The surface that the antibody Fv covered on its target, a phosphopantetheine-binding protein, ran along a helix with exposed methionine and leucine side chains. It continued over the loop leading into that helix and onto a neighbouring patch of phenylalanine and isoleucine, with acidic residues scattered around the rim. All structures and outcomes here were computed, with effects on binding inferred from predicted complexes and never measured.

Target sequence: MDETMQVIHRYIMSRDDDLKEEVGLDDDLFASGILDSMGLLGLVSHLEDVYQTNIDLSEIDIDKISTIRKISLELVPTTSAE

Starting design: VH: QVQLQESGPGLVAPSQSLSITCTVSGFSLTDYAVNWVRQPPGKGLEWLGMIISNGKTGYNSALKSRLSISKDNSKSQVFLKMNSLHTDDTARYYCARETRRGLDYWGQGTTLTVSS VL: DIVLTQSPASLSASVGETVTITCRASGNIYNSLAWYQQKQGKSPQLLVYYASNLEDGVPSRFSGSGSGTQYSLKINSLQPDDFGSYYCQHYALLPLTFGGGTKLEIK

Predicted structure:
Amino acid sequence: MDETMQVIHRYIMSRDDDLKEEVGLDDDLFASGILDSMGLLGLVSHLEDVYQTNIDLSEIDIDKISTIRKISLELVPTTSAE
Amino acid sequence: QVQLQESGPGLVAPSQSLSITCTVSGFSLTDYAVNWVRQPPGKGLEWLGMIISNGKTGYNSALKSRLSISKDNSKSQVFLKMNSLHTDDTARYYCARETRRGLDYWGQGTTLTVSS
Amino acid sequence: DIVLTQSPASLSASVGETVTITCRASGNIYNSLAWYQQKQGKSPQLLVYYASNLEDGVPSRFSGSGSGTQYSLKINSLQPDDFGSYYCQHYALLPLTFGGGTKLEIK
């Protein structure tokens, strides 16, 4: 689990006191009810603060952000070797 | 007890700007999101946007170039601003509290008429 | 944007009948769907959240069901106080959207 996935994972686990078990990196966050529009907006706000960036949700397909791994890849800028 | 109350100008000319205030009581804006919804006369409900507890906003895609939502937590007030008004913006405007259960408390709404 | 299509747009029914209103989403909304009742001249009131949970104080003759893209609101044993307009709304993703509404009239 890379640092970006750890940031997302910690946010999700800290946000919902009702979570009884650790959320896996590939668990569907919307099908389980862990995320909805309000939760996603809060997570995005958190990621914008941590990474000092702006994240635009206006054209995002829910299937591309349905897991911690997908959110890390789709929404968080990476420092590539380029 | 949870309450929300909208107040606005009532009548505005086309091309002007709208400013509506939602005053809340019985809960803190640092704990809950607030949504704006409008309803043109005889028509359905249209979501306008939301502001969540930390101040982040989301907007209706078709209207976002004209909308701005902000708040003052210390005054328990949420503000809706809409620019470049058209007669089609004539509607009743509601603010509502959002929880994980949806919009559980609504204000009574305030009517905006856009007319020359 | 997710489009919610409600059916029917209007309907008439007699007291004591059972009615069903449907809401179809243009994409999966993962049960993040609410139903609202709006009586003439009043603000909307939350009836059902997360597709099937009744809000406190809502009579048990109301029930919500569905999953994926297909959702329904059922009213058993219709009472005179139940007429008005009904709206579905999703909150899965931004932007939030409402269905077009269903006007329920007493026959």

Residues marked VH or VL belong to the binder, and all others to the target. Numbering is sequential along each chain and follows no antibody scheme. At the start, CDR-H2 lay against target L41, S45 and E48, while CDR-H3 reached M38 and D16. CDR-L1 covered F30, A31 and I62, and CDR-L3 hydrogen-bonded to S37. Each trial was built on the incumbent, the best design up to that point, and compared with it.

Trial 1 was VL S32V, which I'd call a big winner for predicted binding. The serine, in CDR-L1, had only grazed target D36, whereas the valine rested against the ring of F30. Nearby, VL Y30 gained packing against D28 and D63, and VL Y50 gained a hydrogen bond to the backbone of G33. A small branched hydrocarbon probably suited the phenylalanine better than a hydroxyl had, and may have helped seat the surrounding loops. This variant became the incumbent.

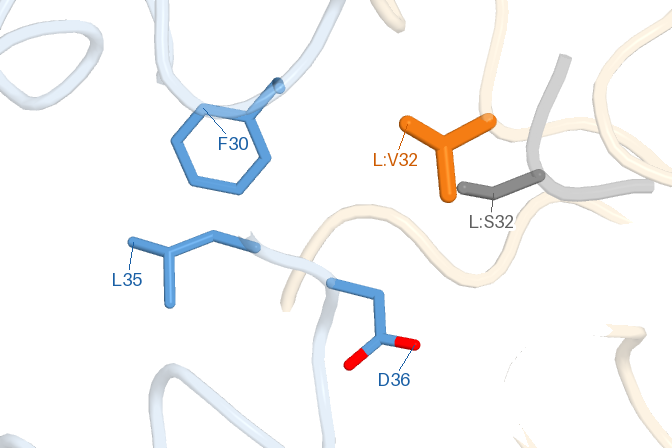
VL S32V near target F30, L35 and D36, with the old side chain in gray, the new one in orange and target residues in blue. These views use one predicted model apiece and draw its polar contacts as dashes; the text follows the consensus of the predictions, so the two can differ.

Trial 2 was VH K56T + VL L93H, and honestly, the mutant looked like a long step backward in the model. The CDR-H2 lysine had lain along target L41 and S45 and formed a salt bridge with E48. Threonine kept the packing and hydrogen-bonded to S45, but gave up the salt bridge. In CDR-L3, histidine met I62 as leucine had, though with a more polar group. Either the lost charge pair or the poorer hydrophobic match could have been responsible, and neither edit was kept.

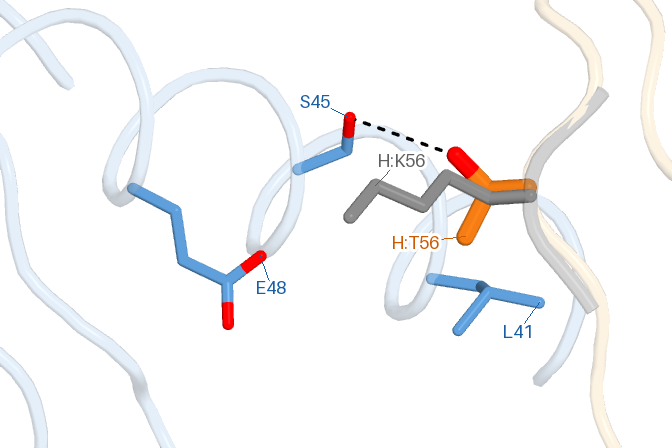
VH K56T beside target L41, S45 and E48.

In trial 3, VH A33M + VH E98D, predicted engagement of the target waned sharply. Both original residues had touched target M38, the alanine from CDR-H1 and the glutamate from CDR-H3. The glutamate had also hydrogen-bonded to S37, despite lying near the like charge of D36. The variant could not be placed reliably, so there were no new contacts to read. Methionine may have crowded M38, or the shorter aspartate may have fallen short of S37. The incumbent stayed.

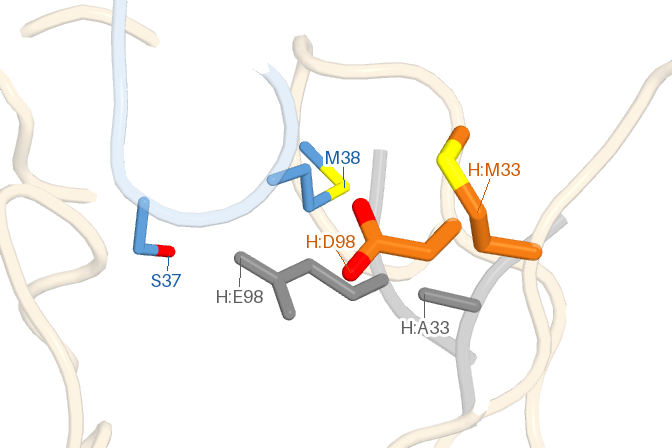
VH E98D and VH A33M with target S37 and M38.

Trial 4 produced VL A92Y, a far worse predicted binder than the incumbent. The alanine, in CDR-L3, had made a main-chain hydrogen bond to the main chain of target S37. With tyrosine, no trustworthy complex emerged. Such a bond needs the two backbones close together, and I suspected that the large ring was hard to accommodate in that arrangement. The edit was dropped.

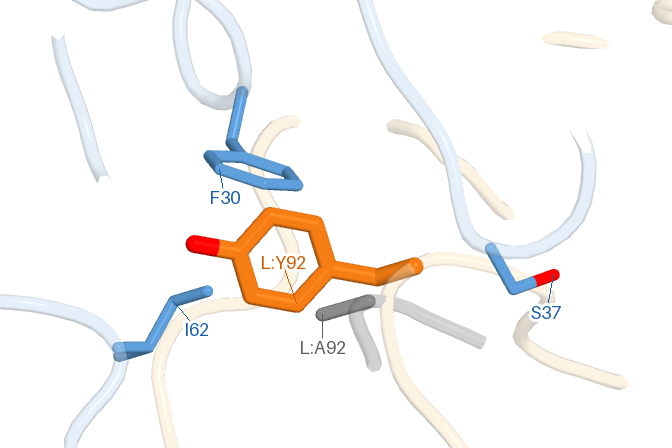
VL A92Y among target F30, S37 and I62.

Trial 5 was VH G58I, which I'd call a heavy loser for modelled binding. The glycine sat in CDR-H2, just brushing target L41, and the isoleucine variant had no dependable binding orientation. Adding a hydrophobic group beside a leucine can help, but only if there is room. Here the branched side chain may have lacked that room, or the backbone may have needed glycine's freedom. Glycine was retained.

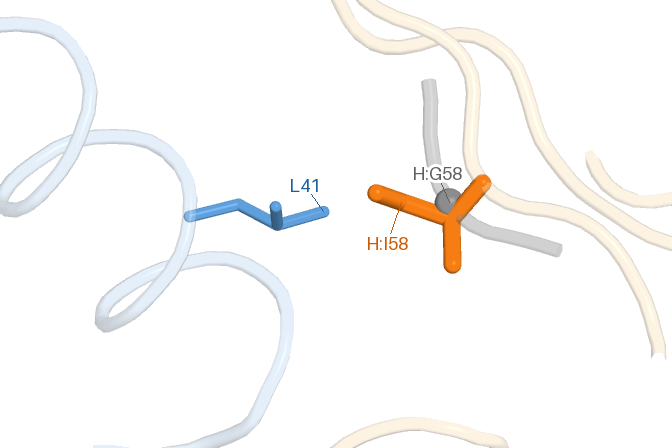
VH G58I next to target L41.

In trial 6, the VL L94F mutant honestly looked like a step backward for predicted binding. The CDR-L3 leucine had leaned on target L41. Phenylalanine kept that contact and also reached S37 and L57, so the contacts did not explain the decline. Perhaps the rigid, flat ring fitted less comfortably than leucine, even while touching more of the target. Leucine stayed.

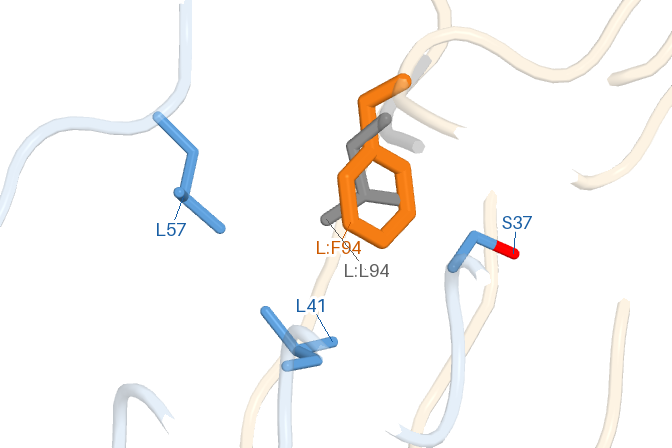
VL L94F with target S37, L41 and L57.

In trial 7, VH R100K + VL L93I, computed engagement of the target intensified. The CDR-H3 arginine had formed a salt bridge with target D16 but also sat near the positive charge of R15. Lysine kept the salt bridge, showed no close approach to R15 in this model, and hydrogen-bonded to the backbone of G33. In CDR-L3, leucine had touched only I62, while isoleucine reached F30 and L40 as well. Better charge placement and a fuller hydrophobic fit were both plausible causes, and the trial could not separate them. Both edits passed into the new incumbent.

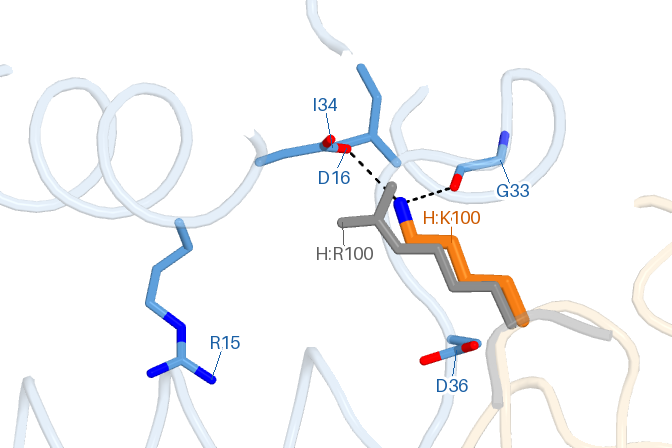
VH R100K with target R15, D16, G33, I34 and D36.

Trial 8 gave VH I52L + VL N28G, predicted to be a worse binder than the incumbent. In CDR-H2, leucine lay against target M38 and L41 just as isoleucine had, but neighbouring VH M50 lost its contact with M38. In CDR-L1, the asparagine had skimmed I62 and D63, and glycine skimmed only I62. Moving the side-chain branch may have disturbed the packing around M38, or glycine may have loosened its loop. Both edits were set aside.

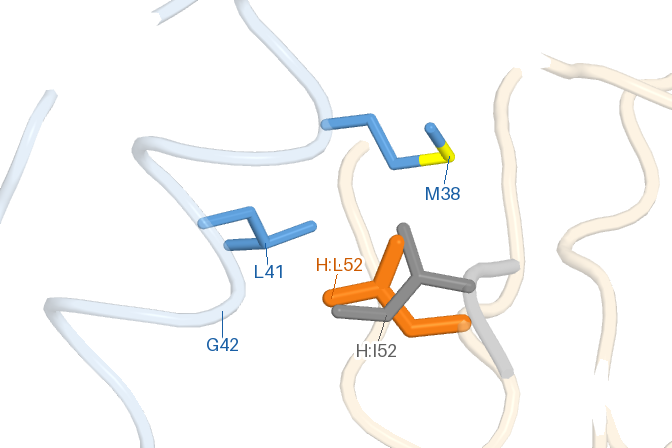
VH I52L against target M38, L41 and G42.

Trial 9 was VH K56R, which I'd call about neutral for predicted binding. Arginine preserved the lysine's salt bridge to target E48 and its contact with L41, though it no longer lay against S45. Together with the threonine trial, this suggested that a long, positively charged side chain mattered more here than the S45 contact did. With no clear gain, the incumbent kept its lysine.

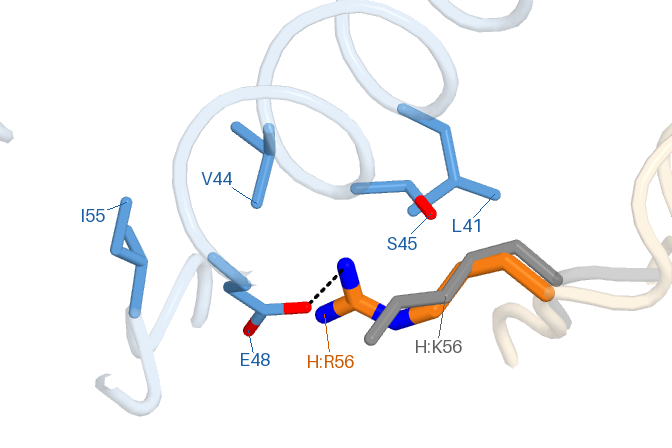
VH K56R with target L41, V44, S45, E48 and I55.

Trial 10 was VH A33G + VH K56F, and honestly, the mutant looked like a major setback in the prediction. The pose became too uncertain to interpret. Glycine removed the methyl group that had met target M38, and phenylalanine removed the charge that had paired with E48. Both variants lacking a positive charge at VH 56 had now fared badly, but each carried a second edit, so that explanation remained an inference. The incumbent was unchanged.

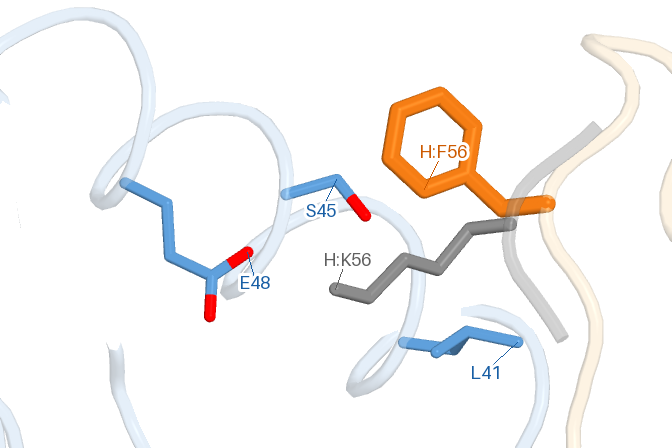
VH K56F near target L41, S45 and E48.

With VH G58F + VL A92G in trial 11, predicted engagement of the target fell steeply. VH G58 had been in marginal contact with target L41, and VL A92 had been bonded to the backbone of S37. The variant yielded no credible arrangement of the complex. Phenylalanine might have caused the same trouble as isoleucine at VH 58. Glycine at VL 92 could in principle still make a backbone bond, though it might have left the loop too flexible. Neither edit was carried forward.

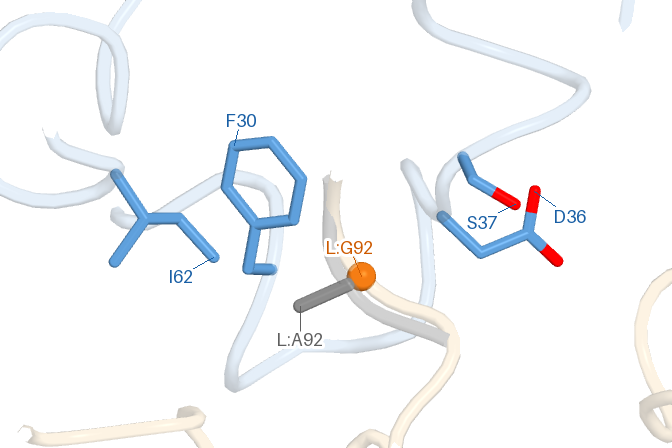
VL A92G with target F30, D36, S37 and I62.

Trial 12 produced VH T57S, which was about as good a binder as the incumbent in the model. Threonine and serine alike made only glancing contact with target L41. The methyl group at this CDR-H2 position apparently contributed little, and the incumbent kept its threonine.

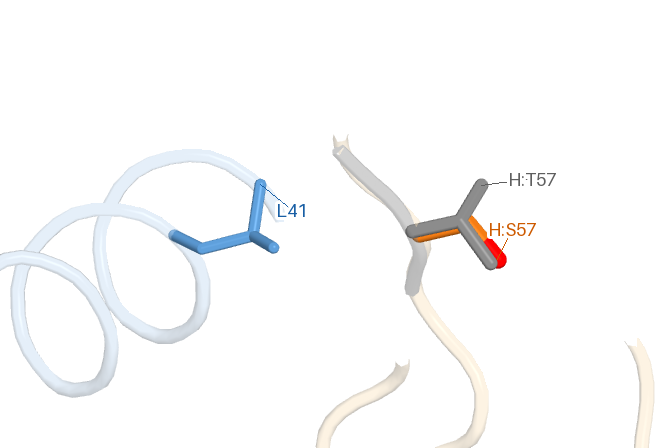
VH T57S near target L41.

Trial 13 was VH I52K + VL Y91Q, a pair I'd call a severe loser for expected binding. The isoleucine had covered target M38 and L41. The tyrosine, in CDR-L3, had rested on D36 and hydrogen-bonded to S37 through its backbone. No reliable pose was found for the variant. Lysine would have brought a charge onto a hydrophobic patch, while glutamine removed a ring that may have braced the loop. Either could have done the damage, and both were discarded.

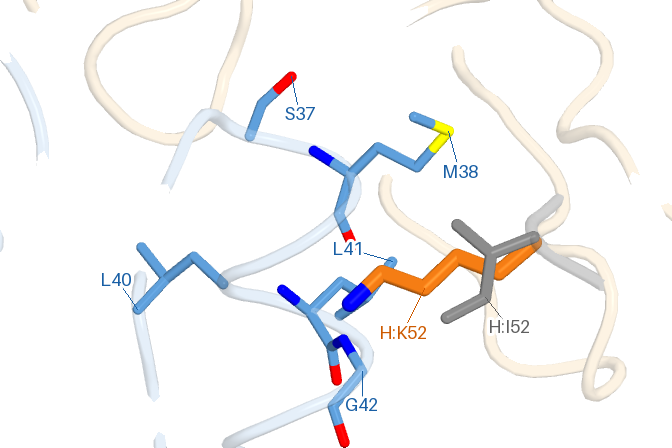
VH I52K, laid onto the earlier design's pose, with target S37, M38, L40, L41 and G42.

In trial 14, the VL Y50W + VL A92W mutant honestly looked far worse for computed binding. The CDR-L2 tyrosine had lain on target G33, and the alanine had held the backbone bond to S37. The model could not settle on a convincing complex. Tyrosine alone at VL 92 had already had that effect, so tryptophan there was the likelier cause, and little could be concluded about VL 50. The incumbent stood.

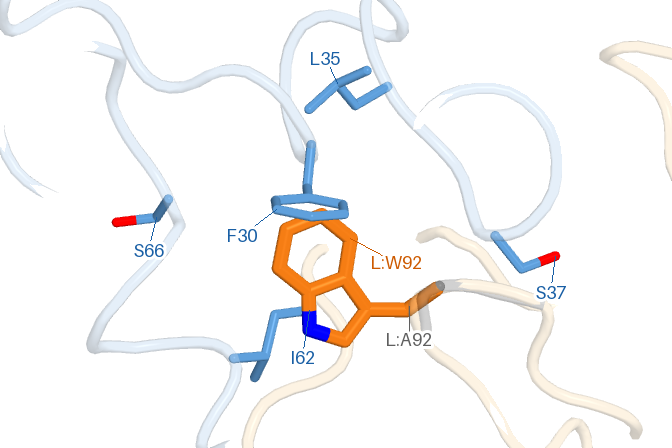
VL A92W, laid onto the earlier design's pose, with target F30, L35, S37, I62 and S66.

In trial 15, VL A92L, predicted engagement of the target waned greatly. Leucine kept the alanine's backbone bond to target S37 and added contacts with F30 and I62. Elsewhere, however, VH I52 lost M38, VL Y30 lost D28, and VL L94 lost S37. The extra bulk seemed to make local contacts by shifting the wider interface. Every replacement tried at VL 92 had accompanied a large loss, which suggested a fit tuned to alanine. It stayed in place.

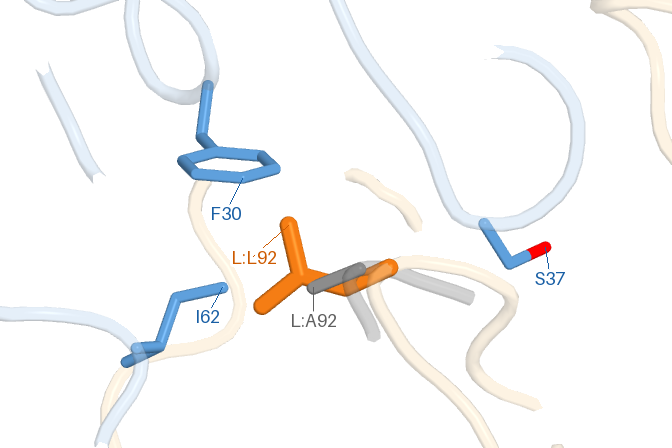
VL A92L against target F30, S37 and I62.

Trial 16 gave VH A33V + VL Y50F, a better predicted binder than the incumbent. Valine maintained the alanine's contact with target M38 using a slightly larger hydrophobic group. Phenylalanine stayed on G33, as tyrosine had, and also met A31. VH K100 gained a hydrogen bond to the backbone of I34. Valine may have filled the space by M38 more snugly, or the ring may have settled better without its hydroxyl, but neither edit was tested alone. Both were kept.

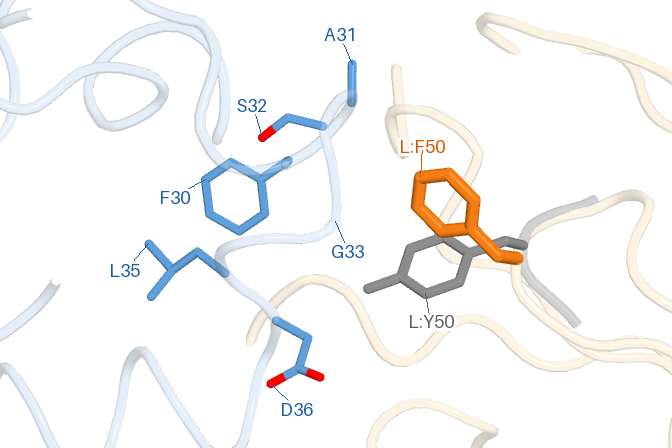
VL Y50F with target F30, A31, S32, G33, L35 and D36.

That variant was the best design overall, carrying VH A33V + VH R100K + VL S32V + VL Y50F + VL L93I. Its interface was modelled with confidence, and it was predicted to bind far better than the starting design.

Final design: VH: QVQLQESGPGLVAPSQSLSITCTVSGFSLTDYVVNWVRQPPGKGLEWLGMIISNGKTGYNSALKSRLSISKDNSKSQVFLKMNSLHTDDTARYYCARETKRGLDYWGQGTTLTVSS VL: DIVLTQSPASLSASVGETVTITCRASGNIYNVLAWYQQKQGKSPQLLVYFASNLEDGVPSRFSGSGSGTQYSLKINSLQPDDFGSYYCQHYAILPLTFGGGTKLEIK

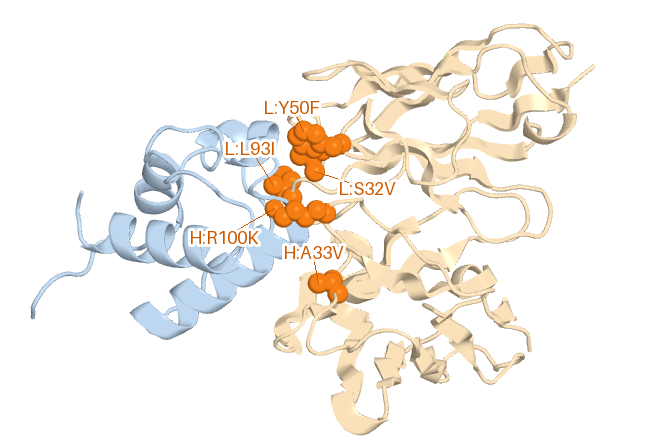
The whole final complex, with the target in pale blue, the binder in pale orange and side chains that differ from the start as orange spheres.

Taken together, the predictions favored compact hydrophobic side chains over the target's two nonpolar patches. Target M38 and L41 were covered by VH V33, VH M50, VH I52 and VL L94. The patch formed by F30, L40 and I62 was covered by VL V32, VL I93 and the ring of VL Y30, which also hydrogen-bonded to D63. Of the retained edits, only the valine against F30 showed its predicted benefit on its own. Between the patches, VL Y91 and VL A92 held S37 through backbone hydrogen bonds, and VL F50 lay over A31 and G33.

At the rim, the predictions favored lysine or arginine at VH 56, facing target E48, with VH N54 hydrogen-bonded to S45. The best design had lysine at VH 100, bonded to the backbones of G33 and I34, although in the final model it lay near R15 and no longer bridged to D16. The clearest things to avoid were anything larger than alanine at VL 92, bulk in place of VH G58, and phenylalanine at VL 94. Removing the charge at VH 56 or adding one at VH 52 also looked unfavorable, though only on the evidence of paired edits.